Mutating an antibody Fv against a head-tail connector protein

The binder covered a patch of helices and adjoining loops on the head-tail connector protein of Gottschalkiaceae bacterium SANA, a surface mixing hydrophobic side chains with polar and charged ones. All structures and binding outcomes described here were computed, and none was measured in an assay.

Target sequence: MSTKLIAPAVTLPVELALVKQHLRLDVEDLSEDVLLNQFIRAAEGICEQYQGRVYSKKTYRNFSDHIPSFVKLPFPPLAAVVDVKLKLQDGTELTIPSADYYVDTASFCGRMIMKDPWKYAGFEIEPSGFQITFESGYEKIPESYAQALLLVIGQFYENRENLSPVNLFEIPFGVKALLAADRVVNV

Starting Fv: VH: EVQLVESGGGLVQPGRSLRLSCTTSGFTFRLSVISWFRQAPGKGLEWVGFILSYVLGVTAEYAAFVKGRFTISRDDSRSIAYLQMTSLKPEDTAVYYCSREFMFSNYFDYWGQGTLVTVSS VL: DILMTQTPLSLSVTPGQPASISCKSSQSLVSNNGRNLLYWYLQKPGQSPQLLIYEASNRASGVPERFSGSGSGTDFTLKIRRVEAEDVGVYYCMQTLDLPPTFGQGTKVEIK

Predicted complex (target, then binder):
Amino acid sequence: MSTKLIAPAVTLPVELALVKQHLRLDVEDLSEDVLLNQFIRAAEGICEQYQGRVYSKKTYRNFSDHIPSFVKLPFPPLAAVVDVKLKLQDGTELTIPSADYYVDTASFCGRMIMKDPWKYAGFEIEPSGFQITFESGYEKIPESYAQALLLVIGQFYENRENLSPVNLFEIPFGVKALLAADRVVNV
Amino acid sequence: EVQLVESGGGLVQPGRSLRLSCTTSGFTFRLSVISWFRQAPGKGLEWVGFILSYVLGVTAEYAAFVKGRFTISRDDSRSIAYLQMTSLKPEDTAVYYCSREFMFSNYFDYWGQGTLVTVSS
Amino acid sequence: DILMTQTPLSLSVTPGQPASISCKSSQSLVSNNGRNLLYWYLQKPGQSPQLLIYEASNRASGVPERFSGSGSGTDFTLKIRRVEAEDVGVYYCMQTLDLPPTFGQGTKVEIK
């Protein structure tokens, strides 16, 4: 079972205007927007990697060789299941109707649950032919995550002339404290 | 030139309160994380807590042995951090330092000279 | 809390001779980025702490080459190749992998 990023985020996890306010920059001055957007994405990646959660909404696809009774989807929080498809060995594709499964977005890691997995037992699917396309992330991230992003962005901005990819900073204590409660730790 | 200077230490009776100040210059204080440390006479260093701010507010964290008794605050317009100590105990007797966190690694690159707090009857 | 243990706690050294200080942590200090979050400070008599070594092995700006750090994971060493009179003071290791940051007990270095 594997999961692949299909579509990257098209929205930012924090608004550029808020970032400019944090840095005390003129919101109408656009001259550093490319740099600030790069910092926002870098900060997002660092915080997501530390915490094990997705902030800006992204689209993923989960692949299985067989039809399971349920799938625990990675990359919390699960926002929605877009579709569930069977890729058959004869080259055809079957879409499983949404009426045939439940979507659990309330659990820590979201789930897709087949109502009757035996309904499709007669189909011969190809390797990795059971495919769930799903969206993960928030409409609006919690305020503590926004604090963490702004702290990291502020550090990047203060040292924008001295940043090195090899020696990029370690996560500050404040960021660790802000993100700890919802952190996904593999056991 | 980066500087941090602590002040406000002195002799105080158990159960009383005292406010320490950390006056800073030479860096962008409002974007910096400030920590307080202490060192009892003849003993090692202990972390007391930190404070950071951002456009929407402030966040402070504290060591367990001072939580509920000590409060860290900041005045970004004056570039000053404060340590408000209440319900002081003899075991709070120490030199108190403020320090700045270095942004590329989690260490403290600049320290003040310290201010002595003595809690005794 | 991560416990930091230094040995020896006291060291008396003839000028020009080497010195070595050990620091052991109760758990690995390797971050998600593969860095050892272990730091060495010197507190000279009557002074505040000053950084000597960051991330186990890197000398801070202005620190003489006679100071070197090594180790990884849970075992770390600070070495002074030839001790000088100005090296007198208490040496501390510190970790910042997790809150709270914690220090070793200190190693007092004196000149004979």
């Amino acid at each position: 079972m594997s999961t692949k990023l299909i579509a990257p985020a098209v929205t930012l996890p924090v608004e550029l205007a808020l970032v400019k306010q944090h840095l005390r920059l003129d919101v109408e001055d656009l001259s550093e927007d490319v740099l600030l957007n790069q910092f926002i994405r870098a900060a997002e990646g660092i915080c997501e990697q530390y915490q094990g959660r997705v902030y800006s909404k992204k689209t993923y696809r989960n692949f299985s060789d067989h039809i399971p009774s349920f799938v625990k989807l990675p990359f919390p929080p699960l926002a929605a299941v877009v579709d569930v498809k069977l890729k058959l060995q004869d080259g055809t594709e079957l879409t499983i109707p949404s009426a045939d499964y439940y979507v659990d977005t309330a659990s820590f890691c979201g789930r897709m649950i087949m109502k009757d997995p035996w309904k499709y037992a007669g189909f011969e699917i190809e390797p990795s032919g059971f495919q769930i396309t799903f969206e993960s992330g928030y409409e609006k991230i919690p305020e503590s995550y926004a604090q963490a992003l702004l702290l990291v962005i502020g550090q990047f901005y203060e040292n924008r002339e001295n940043l090195s990819p090899v020696n990029l900073f370690e996560i500050p204590f404040g960021v660790k404290a802000l993100l700890a409660a919802d952190r996904v730790v593999n056991v | 030139e980066v500087q941090l200077v602590e002040s406000g230490g002195g002799l105080v009776q158990p159960g009383r309160s005292l406010r320490l100040s950390c006056t800073t210059s030479g860096f962008t204080f409002r974007l910096s994380v400030i920590s307080w440390f202490r060192q009892a006479p003849g003993k090692g260093l202990e972390w007391v807590g930190f404070i950071l701010s951002y456009v929407l507010g402030v966040t402070a964290e504290y060591a367990a042995f001072v939580k509920g008794r000590f409060t860290i605050s900041r005045d970004d317009s004056r570039s000053i951090a404060y340590l408000q100590m209440t319900s002081l105990k003899p075991e709070d007797t120490a030199v108190y330092y403020c320090s700045r966190e270095f942004m590329f690694s989690n260490y403290f690159d600049y320290w003040g000279q310290g201010t002595l707090v003595t809690v005794s009857s | 809390d991560i416990l930091m243990t230094q040995t020896p706690l006291s060291l008396s050294v003839t000028p020009g001779q080497p010195a070595s200080i050990s620091c052991k942590s109760s758990q690995s200090l390797v971050s998600n980025n593969g860095r050892n979050l272990l730091y060495w400070y010197l507190q000279k008599p009557g002074q505040s702490p000053q950084l000597l070594i960051y991330e186990a092995s890197n000398r801070a700006s202005g620190v003489p080459e006679r100071f070197s750090g090594s180790g990884s994971g849970t075992d770390f060493t600070l070495k002074i190749r030839r001790v000088e009179a100005e090296d007198v003071g208490v040496y501390y290791c510190m970790q910042t992998l997790d809150l709270p940051p914690t220090f070793g007990q200190g190693t007092k270095v004196e000149i004979k």

Numbering runs sequentially along each chain. Binder residues are marked VH or VL, and all others belong to the target. Each trial was compared with the parent sequence, the best design up to that point.

The first trial changed T to I at position 96 of VL, in CDR-L3, and predicted affinity was essentially unchanged. Isoleucine kept the backbone hydrogen bond to K176 but lost threonine's packing against F173. VL N32 gained a hydrogen bond to R183, while VH L31 and VH N106 each lost one. The mutation was not kept.

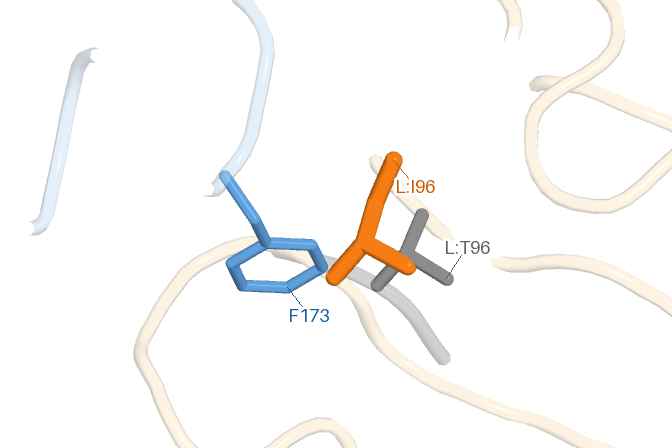
T to I at VL position 96 beside target F173, with the old side chain gray, the new one orange and target residues blue. Each close-up shows one of several predicted models, with close polar atoms joined by dashes; the description keeps to bonds found in a majority of the models.

Mutating N to Y at position 106 of VH, in CDR-H3, was predicted to diminish binding sharply. The asparagine had hydrogen-bonded to the backbone of I171, and the mutant could not be placed reliably on the target. A bulky ring probably cannot substitute for a small amide so close to the target's main chain.

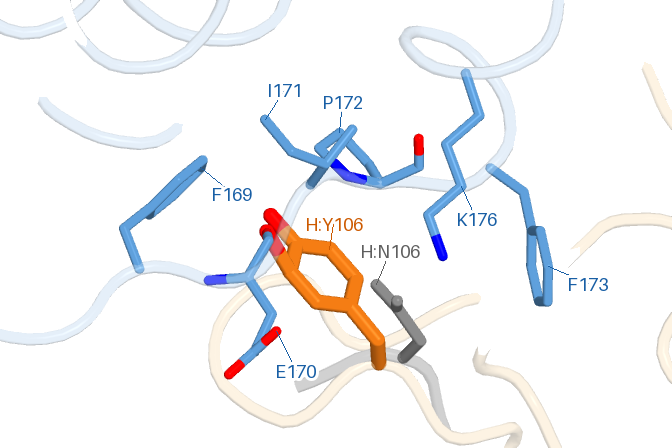
N to Y at VH position 106, with target residues F169 to F173 and K176.

The next trial combined M to N at position 103 and S to F at position 105 of VH with R to Y at position 35 and T to Y at position 96 of VL. The set was computed to be highly unfavorable, yielding no dependable model of the complex. In the parent sequence, VH M103 lay against Q155, VL T96 against F173, and VL R35 formed a salt bridge with E170; VH S105 had no stable contact. Tyrosine cannot form that salt bridge, but no single mutation could be blamed.

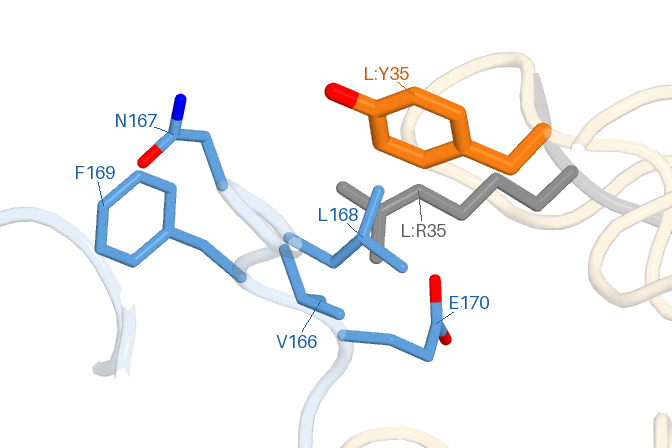
R to Y at VL position 35, with target residues V166 to E170.

With L to R at position 31 of VH and L to E at position 37 of VL, predicted affinity decreased steeply, and the binding mode again became uncertain. VH L31 had rested against H22 and E158, and VL L37 against E170. Both mutations put charge where a leucine had packed, and the new glutamate may have repelled E170. Their effects were not separated.

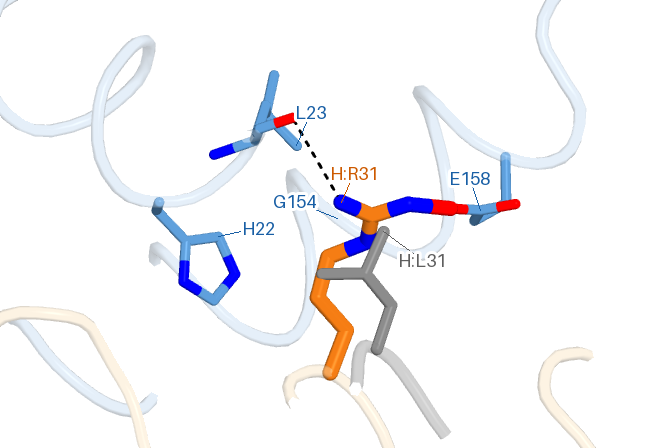
L to R at VH position 31, with target H22, L23, G154 and E158.

Changing L to A at position 56 of VH, in CDR-H2, was predicted to boost binding. The leucine had only grazed E143, and alanine made no lasting contact. Nearby, VH L31 gained packing on L23 while VH V55 lost it on L18. Removing a largely unused side chain may have let the loops settle differently. This design became the parent sequence.

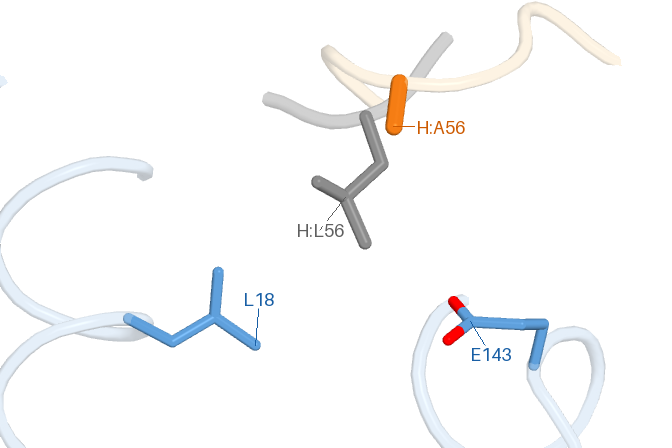
L to A at VH position 56, with target L18 and E143.

Replacing Y with F at position 54 of VH was computed to be neutral. The ring still lay against Q147 and L150, but the hydrogen bond to E143 left with the hydroxyl, suggesting that this bond contributed little. The parent sequence stood.

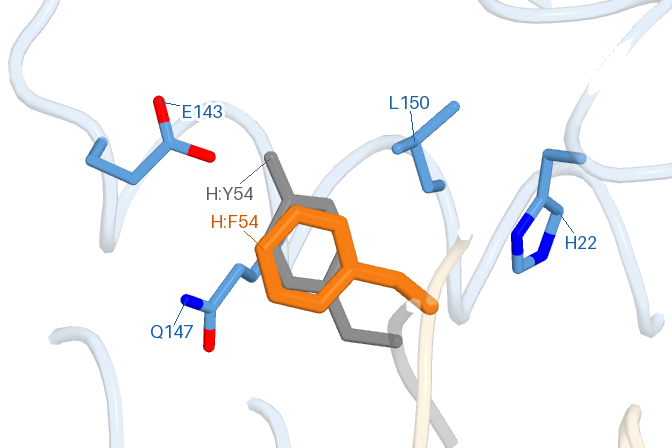
Y to F at VH position 54, with target H22, E143, Q147 and L150.

When G to K at position 57 and S to F at position 105 were introduced together in VH, predicted affinity increased. VH K57 formed a hydrogen bond to Q147, which glycine had only brushed, but it used its backbone, so the contact does not show a need for positive charge. VH S105 had skimmed E170, and phenylalanine found no steady partner. Neither mutation could be credited alone, and both were carried forward.

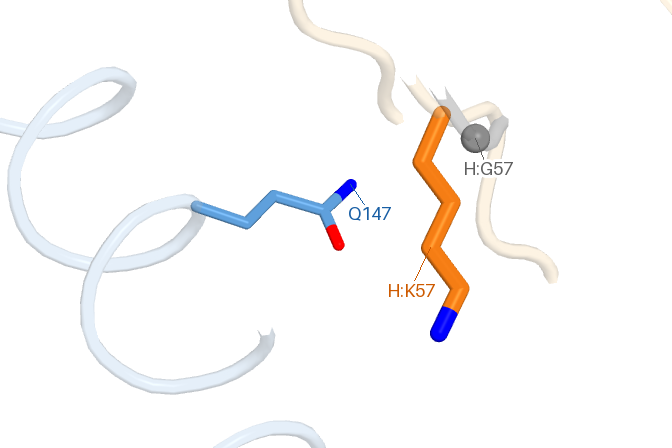
G to K at VH position 57, with target Q147.

Another trial joined E to Y at position 101 and F to L at position 104 of VH with S to K at position 31 and P to L at position 101 of VL. Together they were predicted to diminish binding greatly. VH Y101 kept a hydrogen bond to the F173 backbone and added packing, and VL L101 still met F173. VH L104, however, lost phenylalanine's contacts with Q155 and F169. VL K31 gave up serine's hydrogen bond to E170 and brought a positive charge near K176. Repulsion there is one plausible cause, although VH T28, VH L31 and VH Y54 also lost contacts.

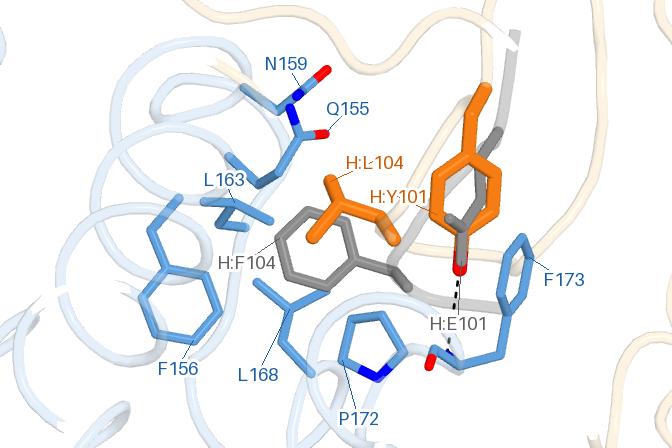
F to L at VH position 104 and E to Y at VH position 101, with target Q155, F156, N159, L163, L168, P172 and F173.

The mutation N to F at position 106 of VH was computed to be strongly unfavorable. In the current parent sequence, asparagine hydrogen-bonded to the backbones of I171 and F173 and packed against P172 and F173. Phenylalanine held none of these contacts, and new ones made by neighboring CDR-H3 residues evidently did not compensate. As with tyrosine, the site seemed to need a compact polar group.

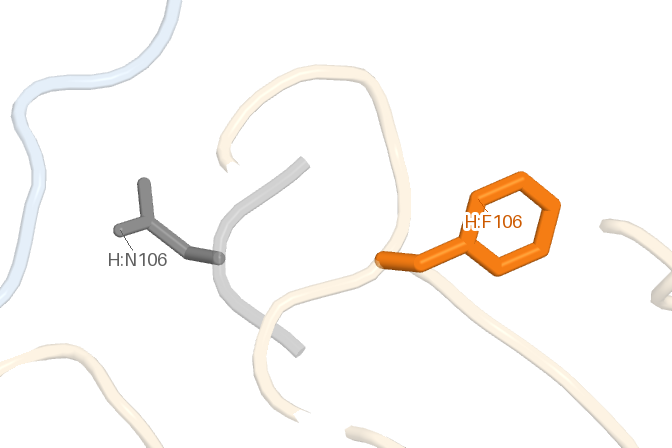
N to F at VH position 106, with the old binder laid onto the new pose and no target residue near enough to draw.

Exchanging L for F at position 52 of VH decreased predicted affinity. Leucine had fitted among Q147, L151, G174 and L178, whereas phenylalanine reached only the two leucines. VH V33 gained contact with L151, but VH N106 lost its packing on F173. A branched side chain apparently suited this hydrophobic site better than a larger, flat ring.

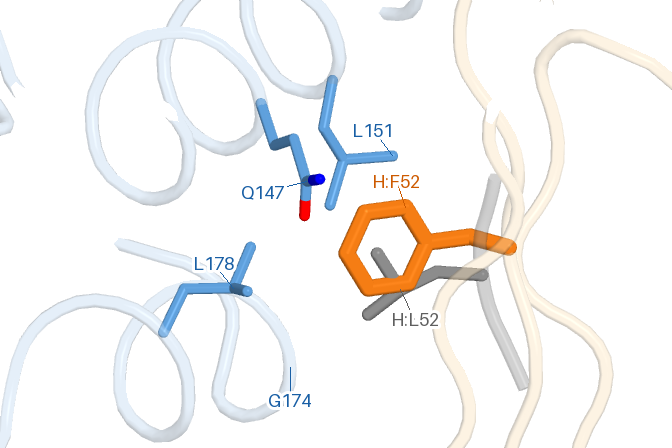
L to F at VH position 52, with target Q147, L151, G174 and L178.

F to L at position 104 of VH was then tried with three VL mutations: R to K at position 35, L to F at position 97 and D to E at position 98. This combination was predicted to boost binding and became the parent sequence. VH L104 stayed against Q155, F156 and F169 but released N159 and L163, while VH F105 gained packing on F169. VL K35 preserved the hydrogen bond to the L168 backbone, VL F97 kept its backbone bond to K176, and VL E98 lost a marginal contact with F173. With losses elsewhere too, the contacts did not clearly explain the gain. Since VH L104 had also appeared in an unfavorable set, its own effect remained unknown.

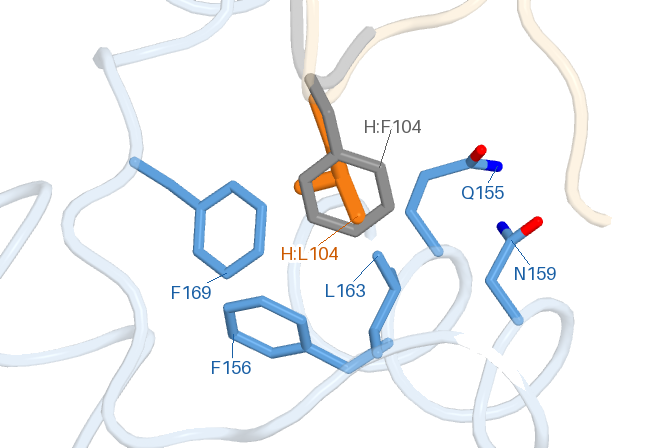
F to L at VH position 104, with target Q155, F156, N159, L163 and F169.

Changing T to V at position 59 of VH left predicted affinity about level. The similarly shaped valine traded a hydrogen bond to Q147 for packing on L178, apparently an even exchange, and was not adopted.

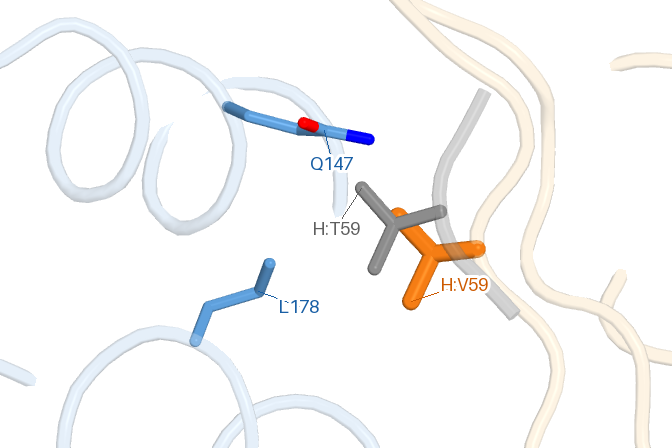
T to V at VH position 59, with target Q147 and L178.

In VL, N to I at position 32 together with L to I at position 99 was computed to make little difference. VL I32 packed on Q49, which asparagine had scarcely reached, and VL I99 met F173 as leucine had. The parent sequence was retained.

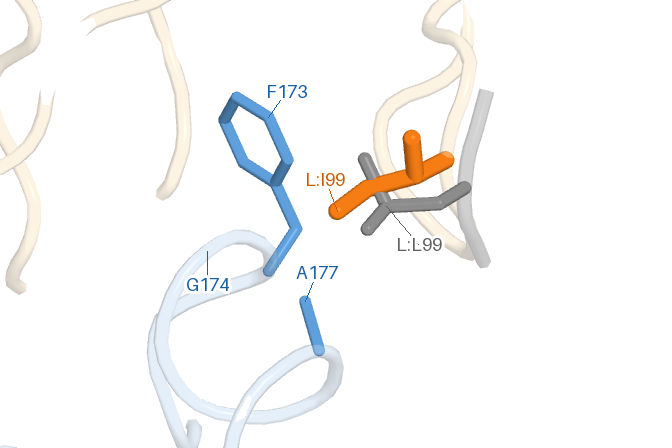
L to I at VL position 99, with target F173, G174 and A177.

A trial in VH combined L to S at position 31, S to N at position 32, M to L at position 103 and N to L at position 106. Predicted affinity decreased markedly, and no credible bound arrangement emerged. VH L31 had packed on H22, L23 and E158, VH M103 on Q155 and P172, and VH S32 had just reached Q155. Leucine at VH 106 could not reproduce asparagine's hydrogen bonds, consistent with the earlier mutations there, though the other changes may have contributed.

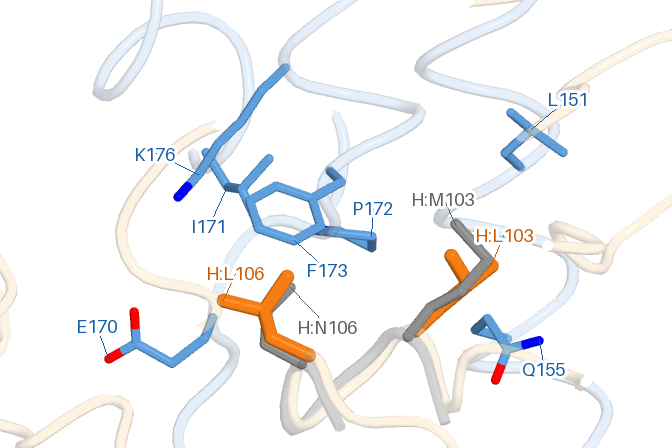
M to L at VH position 103 and N to L at VH position 106, with target L151, Q155, E170 to F173 and K176.

The best design carried VH A56, K57, L104 and F105 with VL K35, F97 and E98. Its predicted binding was far better than that of the starting Fv, and its interface was modelled with moderate confidence.

Final Fv: VH: EVQLVESGGGLVQPGRSLRLSCTTSGFTFRLSVISWFRQAPGKGLEWVGFILSYVAKVTAEYAAFVKGRFTISRDDSRSIAYLQMTSLKPEDTAVYYCSREFMLFNYFDYWGQGTLVTVSS VL: DILMTQTPLSLSVTPGQPASISCKSSQSLVSNNGKNLLYWYLQKPGQSPQLLIYEASNRASGVPERFSGSGSGTDFTLKIRRVEAEDVGVYYCMQTFELPPTFGQGTKVEIK

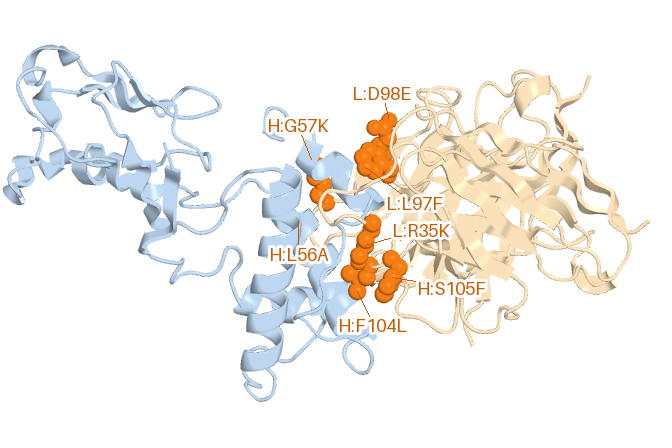
The whole final complex, with the target pale blue, the binder pale orange and side chains that differ from the start as orange spheres.

The predictions favor a binder that surrounds target F173 with VH F50, VH F108, VL L99 and VL P101, and offers the adjacent backbone a small hydrogen-bonding side chain, VH N106. They favor leucine at VH 52 against L151, G174 and L178, and a small residue at VH 56. The best model also placed hydrophobic side chains at VH 104 and 105 against F169, leucine at VH 31 against H22 and L23, and neutral hydrogen-bond donors at VL 31 and 33 beside E170. The hydroxyls at VH 54 and 59 appeared individually dispensable. Aromatic rings at VH 52 or 106 are best avoided, as, on the weaker evidence of combined mutations, are charges at VH 31, VL 31 and VL 37.